# Tuning a minibinder against the FAD-binding domain of a Rickettsia typhi reductase

The surface covered by this binder combined aromatic and aliphatic side chains, exposed backbone and several charged groups. It belongs to the FAD-binding PCMH-type domain of Rickettsia typhi UDP-N-acetylenolpyruvoylglucosamine reductase.

Target sequence: KVGGNAEIFFKPFDSADLKSFLIQNNKKLPITTFGSGSNIIIRDGGIEGVVIKLGKNFNNIEFLDNHLIVGSSCLNYNLAKFCQANAISGFEFLVGIPGTIGGGVVMNAGAYGSAFQDIIVQIEALDFLGNFLTFTNKEIGFKYRGNNLPKDLILLKAIFKANKG

Starting binder, 69 residues: GFKYLFGQIARLSAEELKKLIKILKNAIKESKEQIEDAKDDEEEVEDFKGQLAFVKEELKKAEKYLAKQ

The predicted pose of the binder on its target:
């Protein structure tokens, strides 16, 4: 833990690890999330507070009961490949969207006349106090290149409706 | 629309294929930038190289089908 202008990089092992940190931090240190393809430039002197990076332990793809449960750090192309291998339609547009599922949700990223708003059922997140939250498609409030989500969230996974076609 | 995974590319019009090709070329550019940005993380580099290879193959298919128009 650091105070003032010192920098902490935190790469949680899983969502329980992340939740424990958030509860203990209790908003004492400011939190910045860092994802793949981020434009964050870390200069001498660092970023005040804690930088959280969700790594490979948050990139799982699970297909269960006609739903895809996908970790927010999963690359969009990996989900597209998974869907191709499993004859799941509706995810082809992801080929045109480099980056992660989490980034795609936040930006309502789209290509080919489709966007994340067209396939999302809900997301799961942690707030900065360590509370697990879910947001349905409607509650996300998708708009052009954005959303109406609270800003102090760490997206953990997205759930998509997916029928084998 | 694009309801059928990757099999739909053969049914696209010339205009749709041109739009796809533009999108895929941009995705290639972005993938190369991601590889450069990730160069100190070998696993991330391998992931983005996989992404790049995948997008290049899709571009090749799209260009092949456009040439058949």
């Amino acid at each position: 833990k650091v105070g003032g202008n010192a920098e902490i990089f935190f790469k949680p092992f899983d969502s329980a690890d992340l939740k424990s940190f958030l509860i203990q931090n209790n908003k004492k240190l400011p939190i910045t999330t860092f994802g793949s393809g981020s434009n964050i430039i870390i200069r001498d002197g660092g970023i005040e507070g804690v930088v959280i990076k969700l790594g490979k332990n948050f990139n799982n793809i699970e297909f269960l009961d006609n739903h895809l449960i996908v970790g927010s750090s999963c690359l969009n192309y990996n989900l597209a490949k998974f869907c191709q291998a499993n004859a799941i339609s509706g995810f082809e547009f992801l080929v045109g969207i480099p980056g992660t599922i989490g980034g795609g949700v936040v930006m309502n990223a789209g290509a080919y006349g489709s966007a994340f708003q067209d396939i999302i059922v809900q997301i799961e997140a942690l707030d900065f106090l360590g509370n697990f939250l879910t947001f349905t498609n409607k509650e996300i409030g998708f708009k052009y290149r954005g959303n109406n989500l609270p800003k102090d969230l760490i997206l953990l996974k997205a759930i998509f409706k997916a029928n084998k076609g | 629309g694009f309801k059928y995974l990757f099999g739909q590319i053969a049914r696209l019009s010339a205009e749709e294929l041109k739009k796809l090709i533009k999108i895929l070329k941009n995705a290639i550019k972005e993938s190369k930038e991601q590889i450069e940005d990730a160069k100190d993380d070998e696993e991330e580099v391998e992931d983005f190289k996989g992404q790049l290879a995948f997008v290049k193959e899709e571009l090749k298919k799209a260009e092949k089908y456009l040439a058949k128009q």

Initially, the binder's N-terminal loop lay against target Glu92, Val95 and Tyr112, helix 1 ran past target Tyr112 and Pro98, and helix 2 stretched from target Lys53 over Leu75 and Tyr77 to Val95. Nothing was tested at the bench, so all structures and binding effects are predictions. Each variant was built on, and compared with, the best design so far, called the template.

## 1. p.Phe2Glu/p.Tyr4Phe/p.Leu5Ser

My reading of the prediction is that p.Phe2Glu/p.Tyr4Phe/p.Leu5Ser left binding about unchanged. In the binder's loop, Phe2 had rested on target Tyr112 and Leu5 on target Glu92. Both became polar, but the variant could not be placed reliably, so contacts cannot explain the tie.

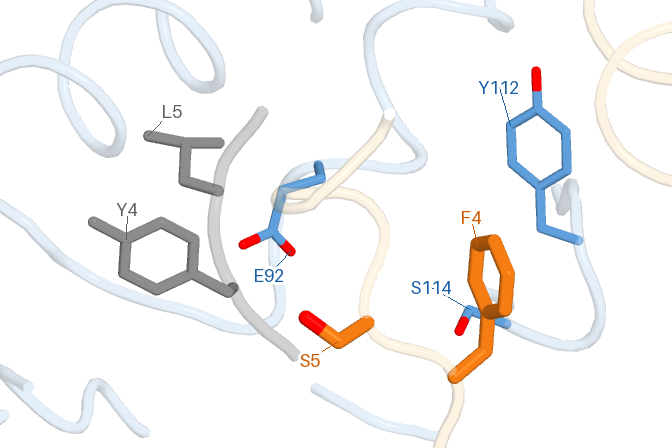
Binder p.Leu5Ser and p.Tyr4Phe near target Glu92, Tyr112 and Ser114, with the old binder overlaid on the new pose (old side chains gray, new ones orange, target residues blue). Each close-up shows one of several predicted models, with close polar atoms joined by dashes; the text counts only contacts that most of the models share.

## 2. p.Tyr4Phe/p.Leu5His/p.Lys60Arg

With p.Tyr4Phe/p.Leu5His/p.Lys60Arg in place, predicted binding stayed level. Binder Tyr4 had only grazed target Ser89 and Glu92, and binder Lys60 had no steady partner. The pose was too uncertain to say whether histidine inherited leucine's contact with target Glu92.

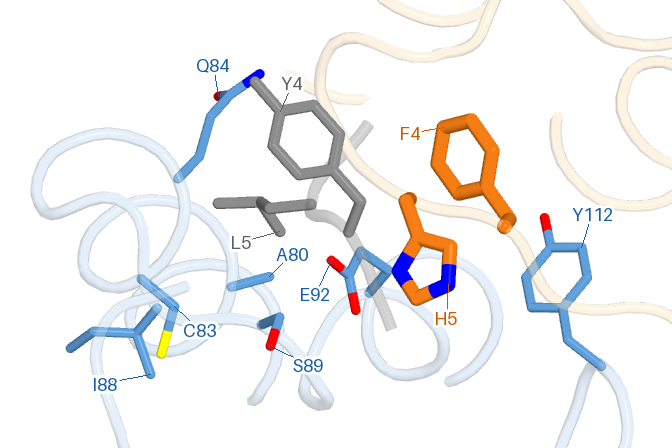
Binder p.Leu5His and p.Tyr4Phe with target Gln84, Ser89, Glu92 and Tyr112.

## 3. p.Phe2Glu/p.Asp37Glu/p.Val45Arg

Under p.Phe2Glu/p.Asp37Glu/p.Val45Arg, computed affinity held steady. Binder position 2 lost its contact with target Tyr112, while binder Glu37 gained a backbone hydrogen bond to target Asn39. Binder position 45 stayed out of the interface. The loss and gain may have cancelled, or both may have been minor.

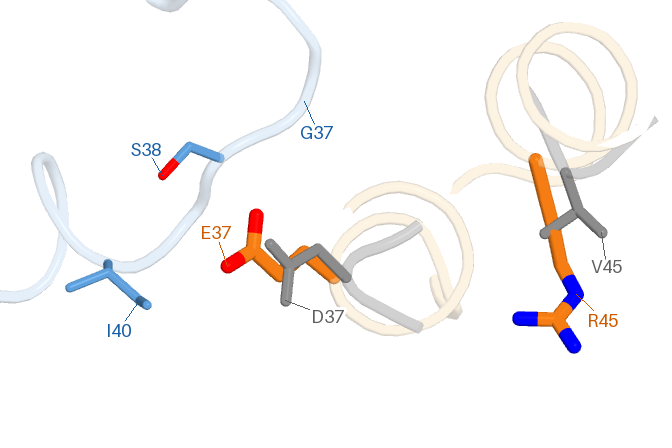
Binder p.Asp37Glu and p.Val45Arg with target Gly37, Ser38 and Ile40.

## 4. p.Phe2Glu/p.Tyr4Phe/p.Ile23Val

Bottom line on p.Phe2Glu/p.Tyr4Phe/p.Ile23Val: poorer predicted binding. The variant removed the loop ring lying on target Tyr112 and shortened binder Ile23, which had brushed target Gly96 and Tyr112. Thinning two contacts around one tyrosine may have hurt, but no dependable pose emerged to check this.

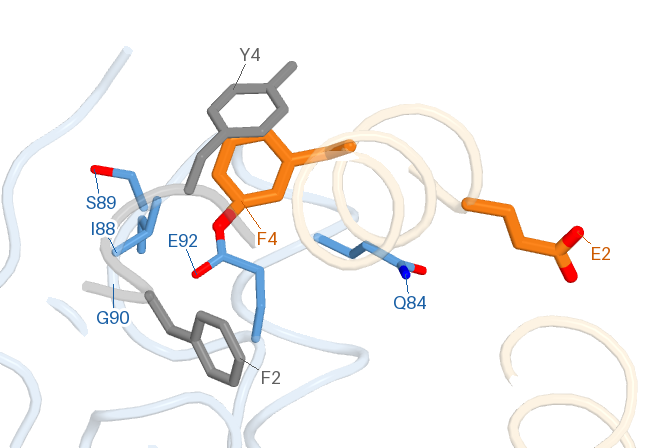
Binder p.Tyr4Phe and p.Phe2Glu near target Gln84, Ser89 and Glu92, with the old binder overlaid on the new pose.

## 5. p.Gln34Met

Binding after p.Gln34Met was predicted to be greatly improved. Binder Gln34, in helix 1, had only skimmed target Pro98 and Gly99, whereas methionine packed against both. Binder Ala27 also gained contact with target Gly96. A flexible, nonpolar side chain probably suited the proline ring and neighbouring glycine better than an amide, which is costly to strip of water. This variant became the template.

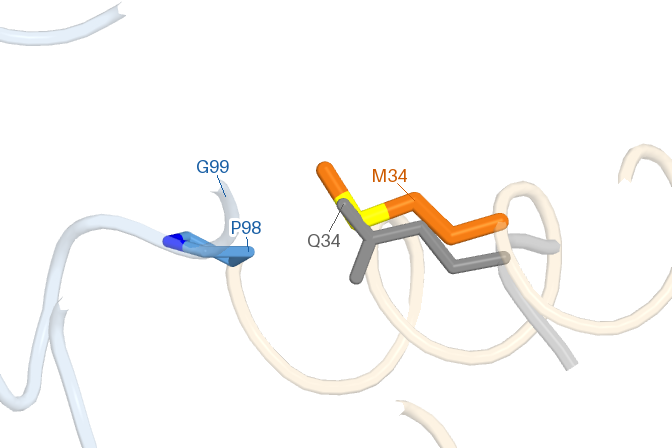
Binder p.Gln34Met beside target Pro98 and Gly99.

## 6. p.Phe6Thr/p.Asp47Trp/p.Gly50Ile

Going by the model, I'd say p.Phe6Thr/p.Asp47Trp/p.Gly50Ile weakened binding severely. Binder Phe6 had touched target Ala80, Gln84, Glu92 and Val95, a span threonine could hardly cover. The two helix 2 mutations added bulk beside target Leu75 and Tyr77. Lost packing and crowding were both plausible, and there was no trustworthy pose to separate them.

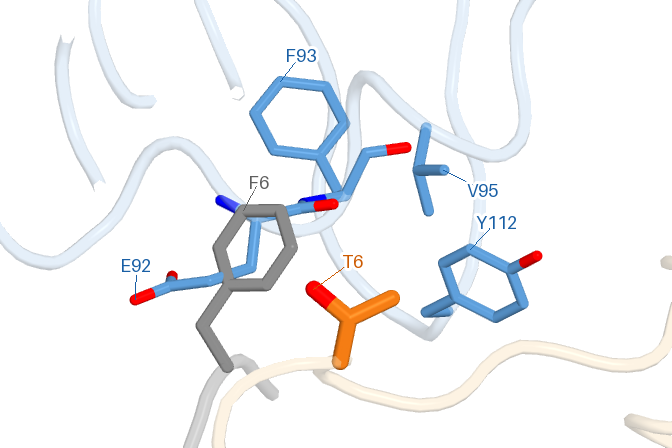
Binder p.Phe6Thr near target Glu92, Phe93, Val95 and Tyr112, with the old binder overlaid on the new pose.

## 7. p.Glu16Arg

With p.Glu16Arg in place, modelled binding stayed where it was. Neither side chain at this helix 1 position held on to the target, which probably explains why reversing the charge mattered little, although the loop's contacts shuffled.

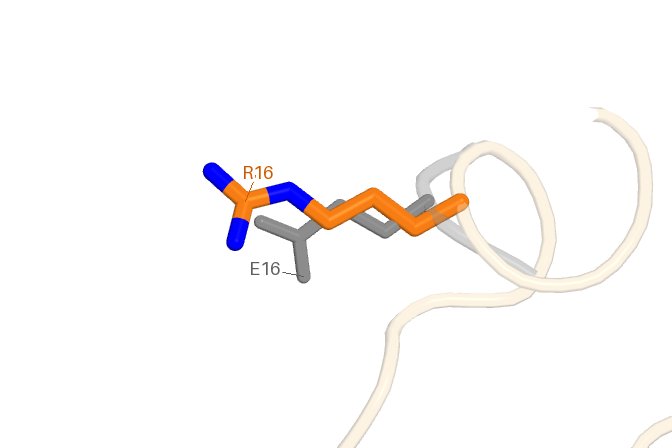
Binder p.Glu16Arg, with no target residue close enough to draw.

## 8. p.Phe48Ile

Under p.Phe48Ile, predicted affinity went down. Binder Phe48, in helix 2, had packed against target Leu75, but isoleucine scarcely reached that residue or target Ser36. The pose shifted, and binder Leu20 came off target Tyr112. Hydrophobicity alone was apparently insufficient without the ring's reach and shape.

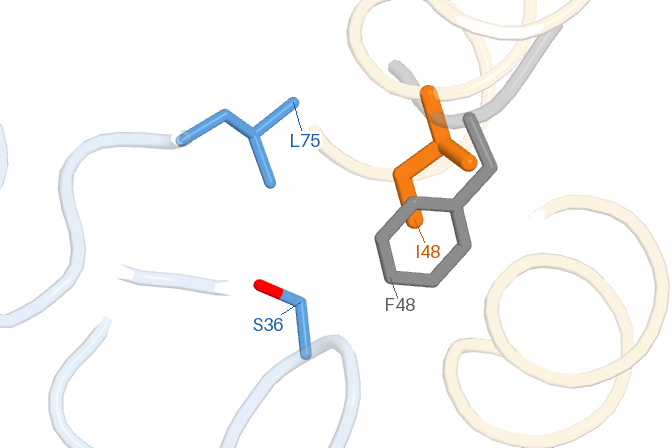
Binder p.Phe48Ile beside target Ser36 and Leu75.

## 9. p.Leu24Trp

The verdict on p.Leu24Trp: much poorer predicted binding. Binder Leu24, in helix 1, had made only glancing contact with target Val95, and the variant found no convincing placement. A light contact need not mean spare room, and the indole may have crowded the interface or the binder's own helices.

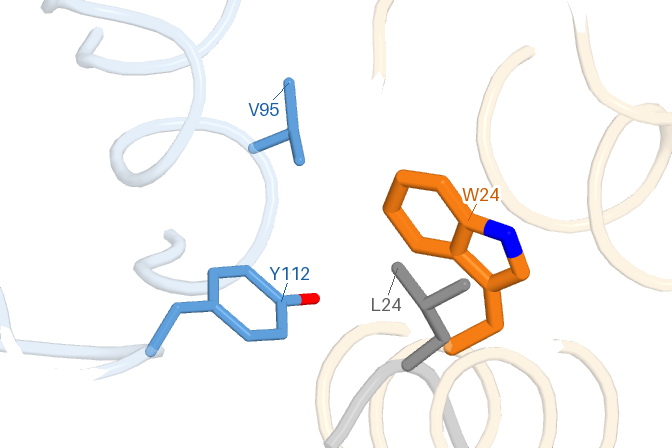
Binder p.Leu24Trp near target Val95 and Tyr112.

## 10. p.Leu5Asn/p.Ala27Ile/p.Glu43Trp

Binding after p.Leu5Asn/p.Ala27Ile/p.Glu43Trp was computed to be sharply reduced. Binder Ala27 had fitted against target Gly96 and Pro98, where a branched side chain could have wedged the proteins apart. However, the binder residues facing target Glu92 and Lys56 changed too, and the pose was unresolved, so the cause stayed open.

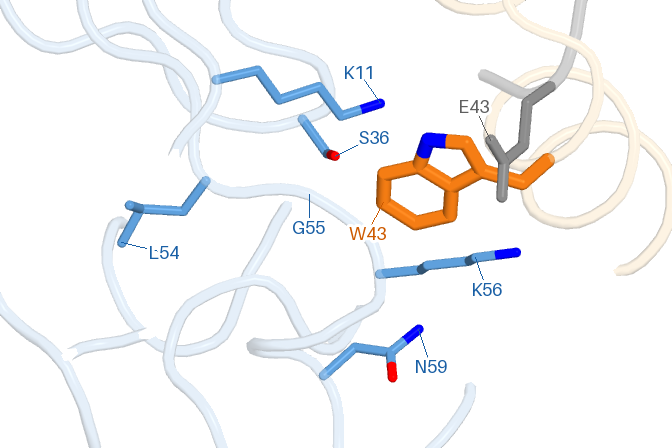
Binder p.Glu43Trp near target Lys11, Ser36 and Lys56.

## 11. p.Leu20Phe/p.Glu30Met/p.Glu58Trp

My take from the prediction is that p.Leu20Phe/p.Glu30Met/p.Glu58Trp strengthened binding. Binder Phe20 kept leucine's contact with target Tyr112 and also reached target Val95. Binder Met30 and Trp58 replaced carboxylates against target Pro98 and Val95, respectively, plausibly a better match for those nonpolar partners. Binder Phe6 picked up target Phe91, although binder Met34 lost target Gly99. The credit could not be divided, and all three mutations entered the template.

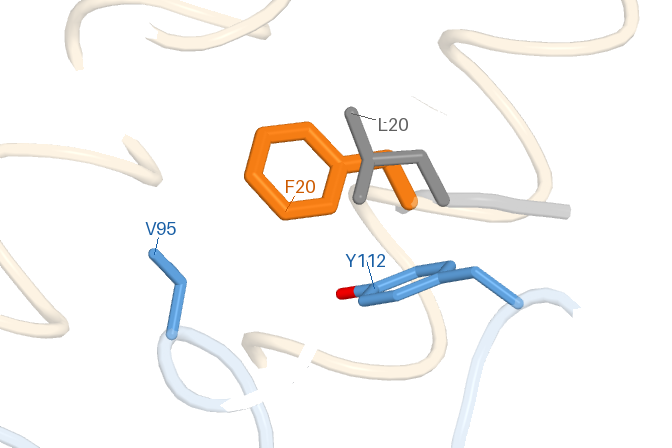
Binder p.Leu20Phe beside target Val95 and Tyr112.

## 12. p.Tyr4Phe/p.Lys18Arg/p.Phe48Tyr

With p.Tyr4Phe/p.Lys18Arg/p.Phe48Tyr in place, predicted binding fell. Binder Tyr48 still met target Leu75, binder Phe4 gained target Ser89 and Glu92, and binder position 18 remained free. Yet the pose moved, and binder Phe6 left target Ala80 and Cys83. That rearrangement may have outweighed the new packing.

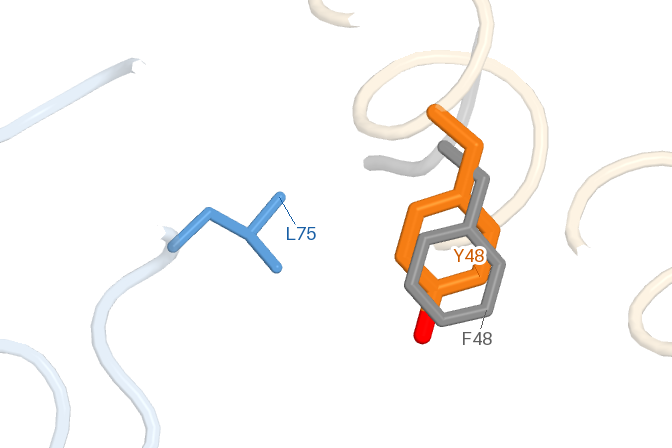
Binder p.Phe48Tyr beside target Leu75.

## 13. p.Gln51His

Under p.Gln51His, modelled affinity dropped steeply. Binder Gln51, in helix 2, had lain against target Tyr77 and Pro98 while hydrogen bonding to the backbone of target Gly99. Histidine yielded no reliable pose. Its shorter, stiffer side chain probably could not supply both the packing and the hydrogen bond.

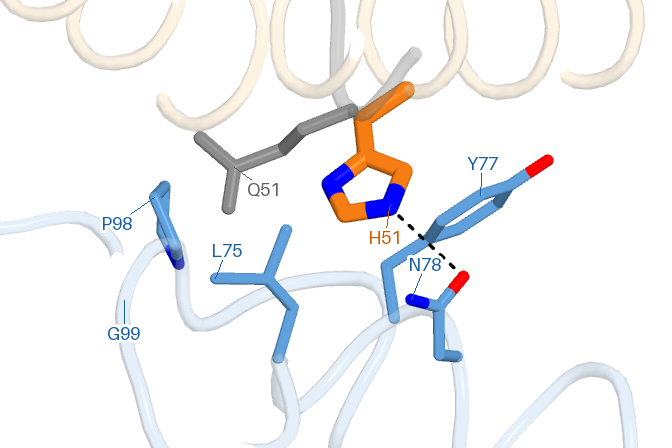
Binder p.Gln51His among target Leu75, Tyr77, Pro98 and Gly99.

## 14. p.Phe20Leu/p.Ile23Val/p.Glu63Gln

Bottom line on p.Phe20Leu/p.Ile23Val/p.Glu63Gln: weaker computed binding. Back at leucine, binder position 20 kept target Tyr112 but lost target Val95, and binder Phe6 slipped off target Cys83 and Phe91. Binder Val23 retained isoleucine's partners, and binder position 63 had none. Reduced packing was a likely cause, though no mutation was isolated.

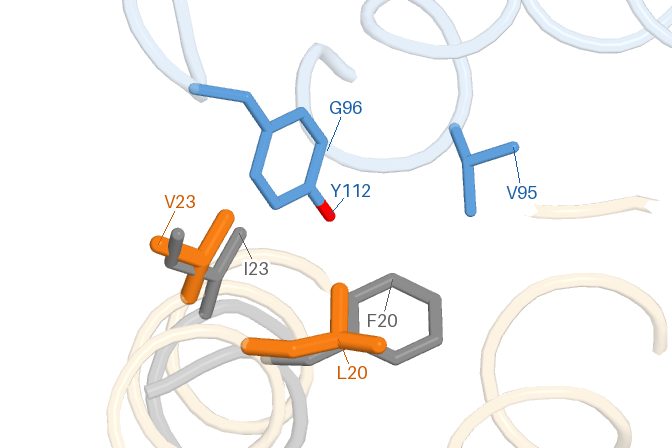
Binder p.Ile23Val and p.Phe20Leu with target Val95, Gly96 and Tyr112.

## 15. p.Phe2Glu/p.Phe20Leu/p.Phe54Tyr

Binding after p.Phe2Glu/p.Phe20Leu/p.Phe54Tyr was unchanged, as far as the model could tell. Binder Glu2 stayed on target Tyr112, while binder Leu20 made no lasting contact. In helix 2, Tyr54 preserved the packing against target Tyr77, Lys81 and Val95 and added a hydrogen bond to target Gln84, possibly offsetting that loss.

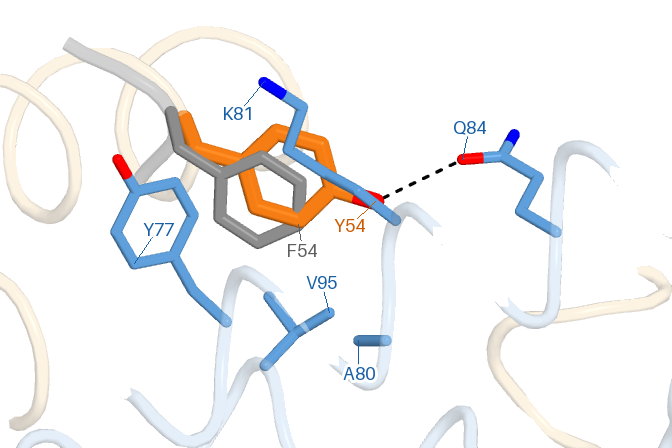
Binder p.Phe54Tyr among target Tyr77, Lys81, Gln84 and Val95.

## 16. p.Phe20Tyr/p.Lys39Gln/p.Phe54Trp

Judging by the prediction, p.Phe20Tyr/p.Lys39Gln/p.Phe54Trp weakened binding greatly. Binder Tyr20 kept target Tyr112, and binder Trp54 kept target Tyr77 and Lys81, but both lost target Val95. A new hydrogen bond from binder Gln39 to the backbone of target Val2 apparently could not make up for the poorer fit of the enlarged aromatics.

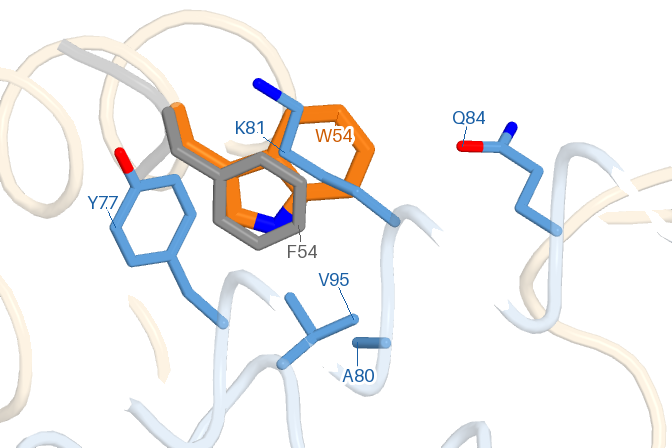
Binder p.Phe54Trp among target Tyr77, Lys81, Gln84 and Val95.

## 17. p.Lys19Glu/p.Ile23Val/p.Glu44Asp

With p.Lys19Glu/p.Ile23Val/p.Glu44Asp in place, predicted binding rose slightly. Binder Asp44 maintained the salt bridge to target Lys53 with a shorter side chain, binder Val23 stayed against target Gly96 and Tyr112, and binder Glu19 just brushed that tyrosine. The contacts changed too little to explain the gain. All three mutations were carried forward.

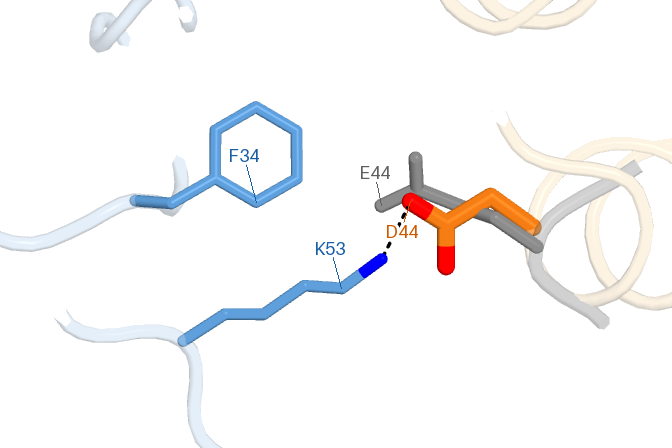
Binder p.Glu44Asp near target Phe34 and Lys53.

## 18. p.Tyr4Phe/p.Arg11Lys/p.Glu16Arg

Under p.Tyr4Phe/p.Arg11Lys/p.Glu16Arg, expected affinity held steady. None of the replaced residues had a stable target contact. Binder Phe4 and Arg16 only grazed target Glu92 and Tyr112, respectively, and binder Lys11 stayed clear. The loop traded some partners, and the template was kept.

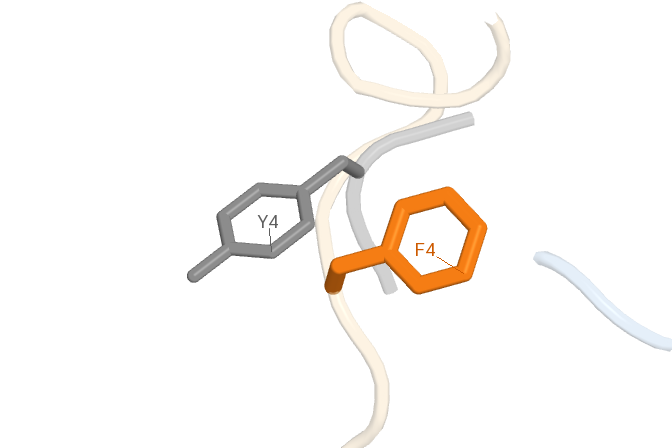
Binder p.Tyr4Phe, with no target residue near enough to show.

## The best design and what the target wants

The best design was variant 17, carrying p.Lys19Glu/p.Leu20Phe/p.Ile23Val/p.Glu30Met/p.Gln34Met/p.Glu44Asp/p.Glu58Trp. It was predicted to bind far better than the start, with moderate confidence in its interface.

Final sequence: GFKYLFGQIARLSAEELKEFIKVLKNAIKMSKEMIEDAKDDEEDVEDFKGQLAFVKEWLKKAEKYLAKQ

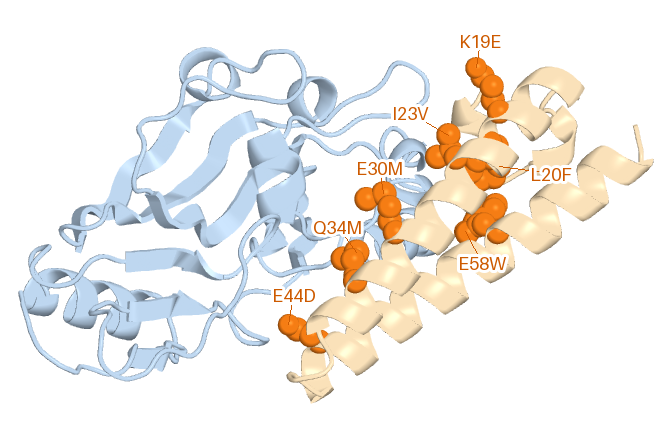
The final complex, with the target pale blue, the binder pale orange and side chains that differ from the start as orange spheres.

The predictions favored nonpolar cover over target Val95, Gly96, Pro98 and Tyr112, supplied by binder Phe20, Val23, Ala27, Met30 and Trp58. Methionine at binder position 34 gave the clearest single gain, although it was no longer among the main contacts in the final model. Binder Phe6 anchored the loop between target Ala80, Phe91 and Val95.

On binder helix 2, they favored an acid at 44 for target Lys53, phenylalanine at 48 for target Leu75, and glutamine at 51 for the backbone of target Gly99. Phenylalanine suited binder position 54, with tyrosine tolerated in one combination.

The clearest things to avoid in the binder were tryptophan at 24, isoleucine at 48 and histidine at 51, each of which lowered predicted binding on its own. Combined mutations argued more tentatively against shrinking binder Phe6, enlarging binder Ala27, or choosing aromatics at 20 and 54 that gave up contact with target Val95.